# Mutating an antibody Fv against a stress-response A/B barrel protein

The target was a stress-response A/B barrel domain-containing protein from Bacteroidota, and the sequence used may represent just one domain of it.

Target sequence: MRIIGMSIAFSALLLQGCNQPASTSATNPANSFFGLPPEARIQRIVCFKFKANTTPAAIQQHMRGFAGLKDSISYILSYQAGPTVYGDLTDKPEYDVMHYCTYRNEAEIKLYSVHPVHQRFIKQNKEIWEKVLVINSQVRP

Starting Fv: VH: QVQLVQSGAEVKKPGASVKVSCKAFGYTLNNEVTHWVRQAPGQGLEWVGWIKLNNGNTNYAQKFQGRVTMTRDTSISTAYMELSRLRSDDTAVYYCARTLFFFDADIIWGQGTMVTVSS VL: DIQMTQSPSSVSASVGDRVTIACRASESILILLNWYQQRPGKAPQLLIYAAKYLHSGVPSRFSGSGSGTDFTLTINSLQPEDFATYYCQQRASKRYTFGGGTKLEIK

Predicted complex (target, then binder):
């Protein structure tokens, strides 16, 4: 069970004081209960199925490359990823890995999409992809 | 090494329909998007629409709503554009182009298909 | 659909000149604008994406700038091979649009 960062969120809220103007409408304190950045309004998953002949080394390089996007592209507010698992399912997962990112809004996903670091990552890796799934959804309190 | 090859030139009468094909040779992904762009003689580029190859979803320029239909056959890596109720001002070269998702920097163009509409 | 107004419609210039082409969108498109070059009888070729990033293999004499509604393509030290028509294109909405084009003629 992930410990929700309520103590951090409560500390930030307590520091606002009575005479401080209201924060901009872009933040949501409830996000800390979900382990999300305050400004996150959009979440995105990207799943890859790699071609059958893809080496473990190529997959690891792909994972490092995708993780490196967060370091270069400020539109990515948070990032987690990992290999897929069976969990409660009996069939082998349809995809090999899942990446989870958050963004402030849809405009910033568009800016992320055209960023040259993102486009270079795609160009360098697309030949090992069998298929790709992308889902964007709203983050709701 | 990916190449897009379009079907040959067409001559049509007003009121007819035309269907142009765009076949990809070499490596392709089902996440690719095929765009259609036309250019009348001596005129500028005009975007017609796109189709996603993996699910067949489309989006058309407002000008072409109700007259254009885009389809695909993933088994032969081919996208199609059909334009109905042709008019003389539909005379143009019709280009297809391919991108992965909507990633612009890896765009590949077909050679163009001349469609002539005359009585 | 988002309207793209491009100016001038044509320009005549000499080798070595600096040429500037403007593009205006009817609403903000952020930086979601491409520039294409088209030589006679050929398909368009991508020059610049996201308003300012050079496509692979494009010479550094090309540059792009702008955001929101106003964008500029600049060609420094014009070369004979730059004789072509240039188009801006927005990709901010699902329904793309092109500018009307600028024909660059070399004196």

The site ran along a mostly helical stretch of the target and into the strand that followed. It mixed nonpolar residues, including L111, V114, P116, I122, W129 and V132, with polar Q119 and lysines such as K110 and K126. Residues are numbered sequentially along each chain, without an antibody numbering scheme. All structures and binding outcomes here were computed, and none was measured.

## Step 1: heavy-chain F103→T / light-chain L32→E

Heavy-chain F103→T together with light-chain L32→E sharply reduced predicted binding. In the starting Fv, F103 lay against target Q119 and I122, while L32 met target K110, L111 and V114. The variant could not be placed reliably on the target. Making two nonpolar contacts polar was a plausible cause, though their separate costs were unknown. The starting Fv remained the parent sequence, the best design so far and the basis for the next step.

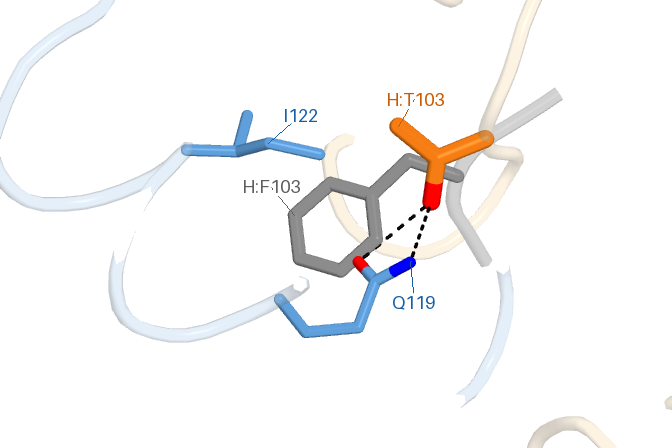
Heavy-chain F103→T, with the old side chain in gray, the new one in orange, and target Q119 and I122 in blue. Only one of the repeated predictions is pictured each time, with dashes for its possible hydrogen bonds; the text goes by what most predictions agree on, which may be fewer bonds.

## Step 2: heavy-chain L29→V

Predicted binding was essentially unchanged by heavy-chain L29→V. Leucine had rested on target W129, whereas the shorter valine only grazed W129 and K126. Nearby, heavy-chain Y27 lost its hydrogen bond to the target W129 backbone but gained contact with K126, which may have compensated. The mutation was not kept.

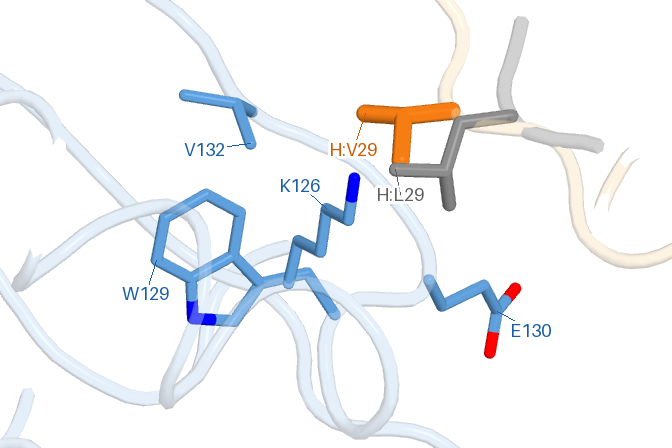
Heavy-chain L29→V beside target K126, W129, E130 and V132.

## Step 3: light-chain L32→D / Y49→N

The light-chain pair L32→D / Y49→N reduced predicted binding and was dropped. L32 had covered the target patch around L111, and the framework residue Y49 had contacted target P116 and Q119. No dependable bound arrangement emerged. The smaller polar side chains probably covered these surfaces poorly, but neither could be blamed individually.

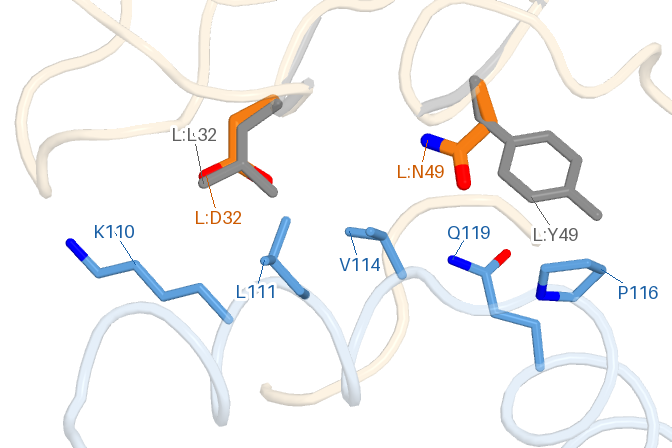
Light-chain L32→D / Y49→N laid onto the parent's pose, with target K110, L111, V114, P116 and Q119.

## Step 4: light-chain L32→Y / Y53→A

With light-chain L32→Y / Y53→A, predicted binding was greatly reduced, so the parent sequence stood. Tyrosine may have been too bulky for the space leucine occupied beside target L111, and alanine removed the ring that had met target P116. The variant's placement was too uncertain to distinguish these explanations.

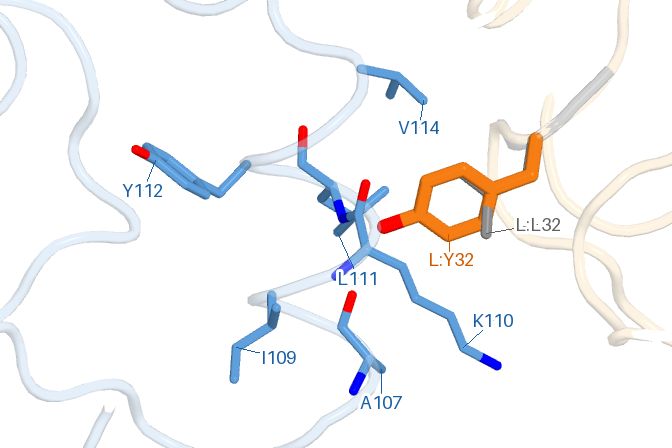
Light-chain L32→Y superimposed on the parent's pose, near target A107, K110, L111 and V114.

## Step 5: heavy-chain F101→M

Heavy-chain F101→M left predicted binding about the same and was not carried forward. This CDR-H3 phenylalanine had leaned on target V132 and V134, while methionine merely brushed V134. The ring's contacts therefore seemed dispensable, at least with another nonpolar residue in its place.

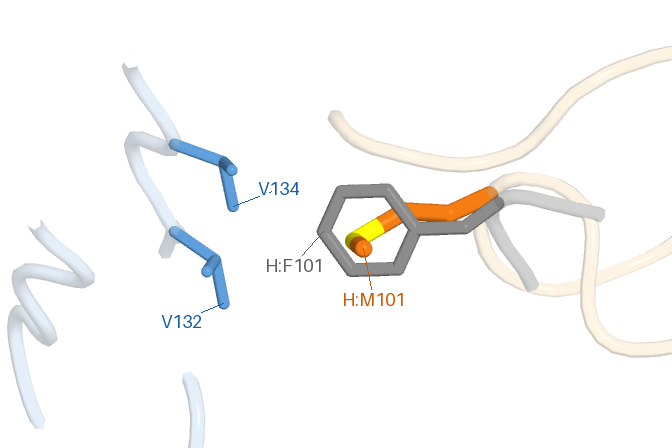
Heavy-chain F101→M with target V132 and V134.

## Step 6: heavy-chain R98→Y

After heavy-chain R98→Y, predicted binding was effectively unchanged, and arginine stayed. Neither side chain touched the target consistently. Elsewhere, heavy-chain N31, L100 and F101 lost their packing against target V132, W129 and V134, respectively, which suggested some slack at this end of the interface.

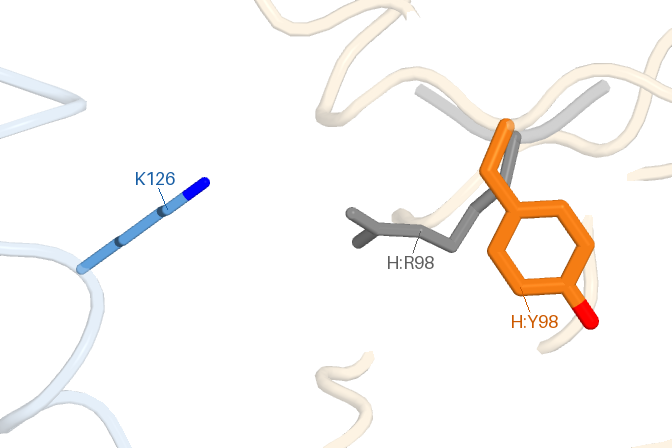
Heavy-chain R98→Y and target K126.

## Step 7: heavy-chain N31→E / light-chain L32→N

Combining heavy-chain N31→E with light-chain L32→N reduced predicted binding severely, and both were discarded. N31 had contacted target V132 and hydrogen-bonded to its backbone, but the variant had no reliable pose to compare. Every variant replacing light-chain L32 had fared worse, hinting that leucine suited the target patch around L111 and V114. A second mutation was present each time, however.

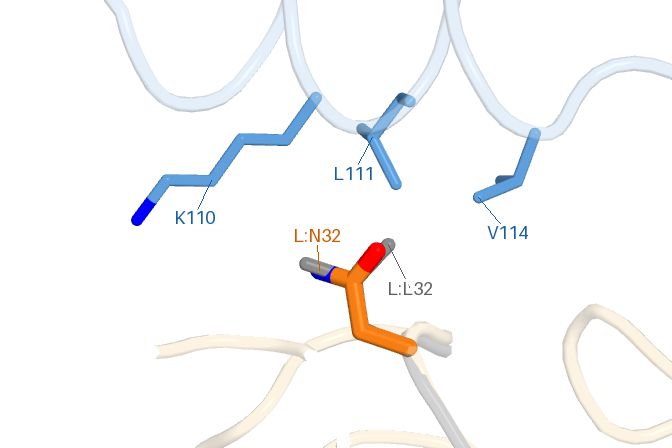
Light-chain L32→N laid onto the parent's pose beside target K110, L111 and V114.

## Step 8: heavy-chain F103→Y / light-chain Y53→F

The aromatic exchanges heavy-chain F103→Y / light-chain Y53→F left predicted binding roughly unchanged. Y103 retained target Q119 and I122 and also reached S113 and H118. Light-chain F53 still met target P116, and heavy-chain N30 picked up target K131. Keeping the rings apparently preserved the fit, but the extra contacts brought no clear benefit, and the pair was not adopted.

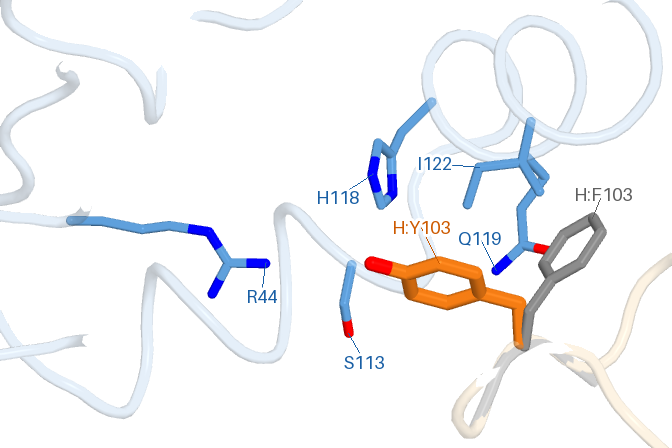
Heavy-chain F103→Y among target R44, S113, H118, Q119 and I122.

## Step 9: light-chain L30→R

On its own, light-chain L30→R greatly reduced predicted binding. Leucine had sat against target L111, and with arginine no convincing complex was modelled. A long, charged side chain probably suited this nonpolar spot poorly, especially on a lysine-rich surface. The parent sequence kept its leucine.

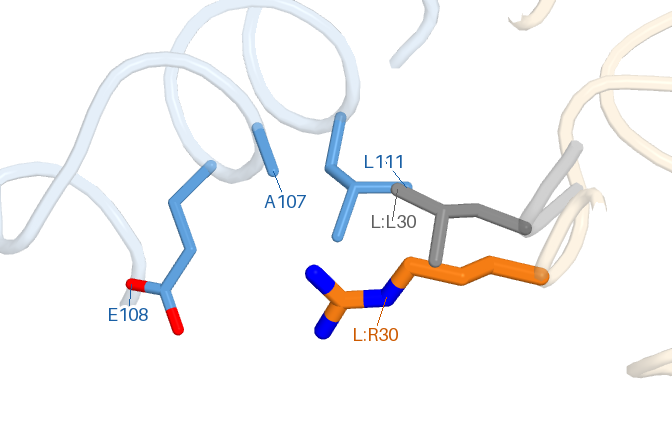
Light-chain L30→R near target A107, E108 and L111.

## Step 10: heavy-chain L29→K / light-chain L30→F

Heavy-chain L29→K / light-chain L30→F strongly reduced predicted binding and was set aside. The leucines had contacted target W129 and L111, respectively, and the variant's pose was unresolved. The new lysine may have been repelled near target K126, or phenylalanine may have fitted poorly despite being nonpolar.

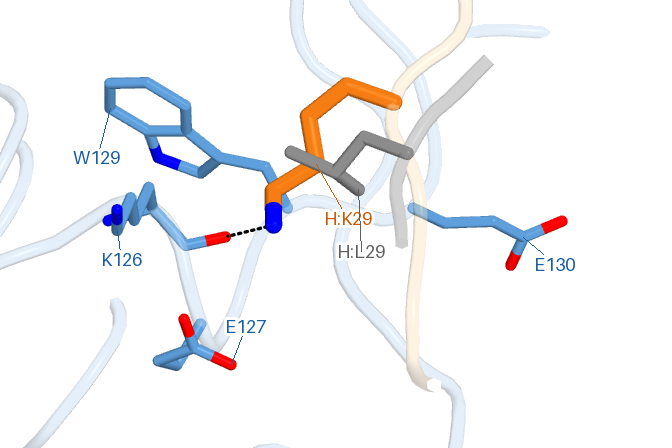
Heavy-chain L29→K with target K126, E127, W129 and E130.

## Step 11: light-chain A92→K

Light-chain A92→K made no appreciable difference to predicted binding and was not retained. Both residues hydrogen-bonded to target K110 through their own backbone. Such a bond needs no particular side chain, which likely explained the tolerance.

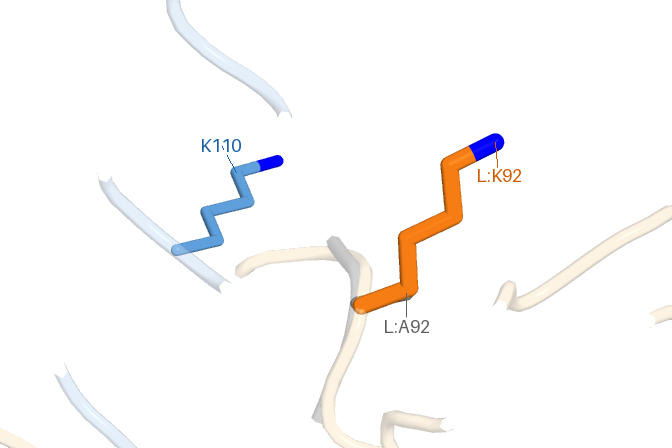
Light-chain A92→K beside target K110.

## Step 12: heavy-chain D104→V

Heavy-chain D104→V greatly improved predicted binding. Aspartate had only skimmed target V114 and Q119, whereas valine settled against V114. The likely advantage was a nonpolar contact in place of a carboxylate that is costly to shield from water.

The gain came even though heavy-chain L100 lost target W129, heavy-chain F101 lost target V134, and light-chain R91 lost target V114. This variant became the parent sequence.

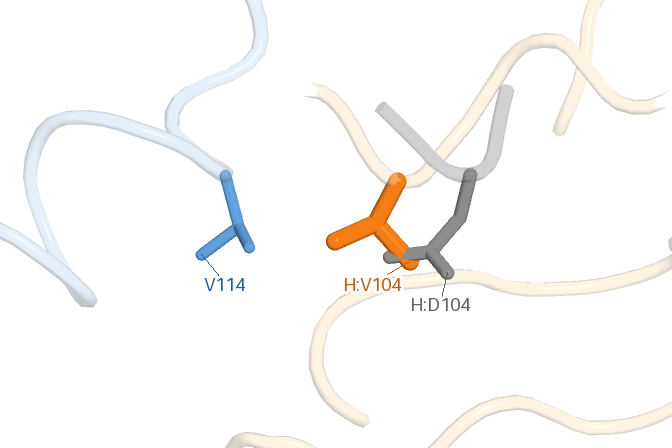
Heavy-chain D104→V beside target V114.

## Step 13: heavy-chain F102→G / light-chain A92→D

With heavy-chain F102→G / light-chain A92→D, predicted binding stayed about level with the new parent sequence. Glycine gave up the ring's contact with target V134, while D92 formed a salt bridge to target K110 in place of the backbone hydrogen bond. Light-chain L30 also lost target L111. Gains and losses may have cancelled, or all may have been small. Neither mutation was kept.

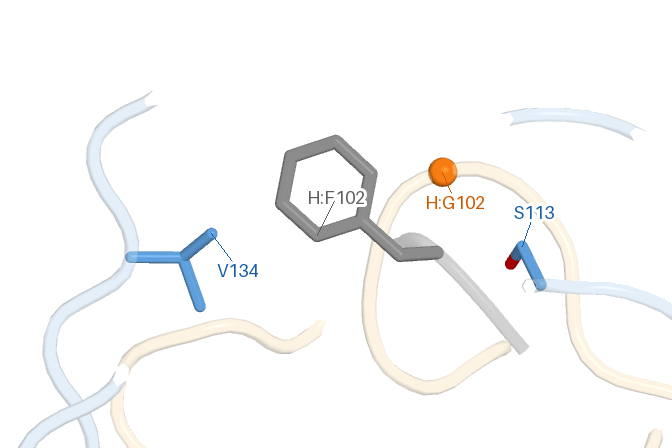
Heavy-chain F102→G with target S113 and V134.

## Step 14: heavy-chain Y27→W / light-chain L30→F

The pairing of heavy-chain Y27→W with light-chain L30→F reduced predicted binding by a wide margin and was rejected. W27 met target K126 and E127 just as tyrosine had. F30 kept target A107 but lost L111.

These contacts did not fully explain the result, since the L111 contact had also disappeared in step 13 without a net penalty. Phenylalanine at light-chain position 30 was suspect because it also appeared in step 10, but it was never tested alone.

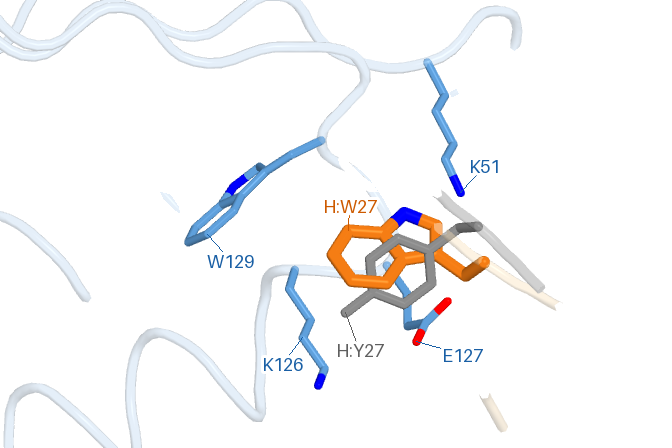
Heavy-chain Y27→W among target K51, K126, E127 and W129.

## Step 15: light-chain R91→F / A92→N

Light-chain R91→F / A92→N improved predicted binding, and both mutations joined the parent sequence. R91 had no longer made a steady target contact, whereas F91 lay against V114. N92 preserved the backbone hydrogen bond to target K110 and added one from its side chain. Heavy-chain F102 also gained target K110, while light-chain L30 lost target L111. Nonpolar cover over V114 and the added hydrogen bond were both plausible contributors, but their shares could not be separated.

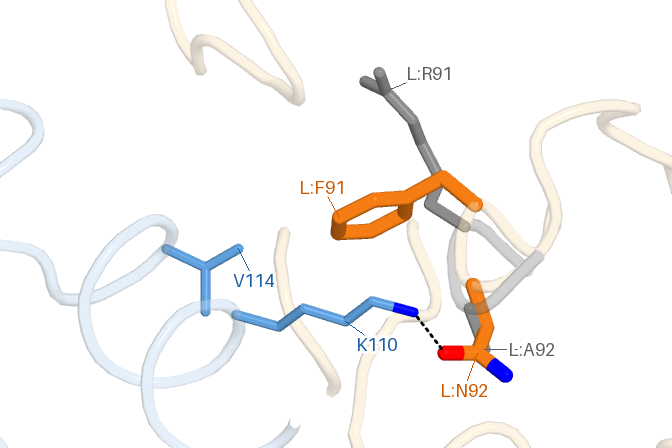
Light-chain R91→F / A92→N with target K110 and V114.

## The final design: heavy-chain D104→V / light-chain R91→F / A92→N

The best design overall combined the mutations of steps 12 and 15. Its predicted binding was greatly improved over the starting Fv, although confidence in the modelled interface was only moderate.

Final Fv: VH: QVQLVQSGAEVKKPGASVKVSCKAFGYTLNNEVTHWVRQAPGQGLEWVGWIKLNNGNTNYAQKFQGRVTMTRDTSISTAYMELSRLRSDDTAVYYCARTLFFFVADIIWGQGTMVTVSS VL: DIQMTQSPSSVSASVGDRVTIACRASESILILLNWYQQRPGKAPQLLIYAAKYLHSGVPSRFSGSGSGTDFTLTINSLQPEDFATYYCQQFNSKRYTFGGGTKLEIK

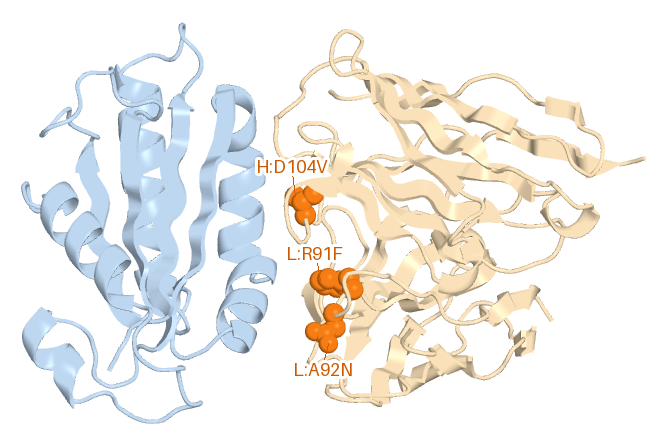
The final complex, with the target in pale blue, the Fv in pale orange, and side chains that differ from the start as orange spheres.

## What the predictions favored

The predictions favored nonpolar side chains around target V114. Valine in place of aspartate at heavy-chain 104 was the only gain traced to a single mutation, although V104 was not among the final model's steady contacts. There, heavy-chain F102 and light-chain L32, A50 and F91 covered V114. Leucine was preferred at light-chain 30 and, less certainly, at 32.

Aromatic residues appeared to suit heavy-chain 103 and light-chain 49, against target Q119, and light-chain 53, against target P116. Heavy-chain L29 and F101 covered target W129 in the final model, and both positions had earlier tolerated another nonpolar residue.

Polar contacts completed the interface. Heavy-chain D106 formed a salt bridge with target K126, heavy-chain Y27 hydrogen-bonded to that lysine's backbone, and the CDR-H3 backbone bonded to target Q119. Light-chain 92 accepted varied side chains, with asparagine offering target K110 an additional hydrogen bond.

The predictions argued most directly against arginine at light-chain 30 and aspartate at heavy-chain 104. Paired mutations also cautioned against phenylalanine at light-chain 30, polar or bulky replacements for light-chain L32, and removing the rings that faced target P116 and Q119.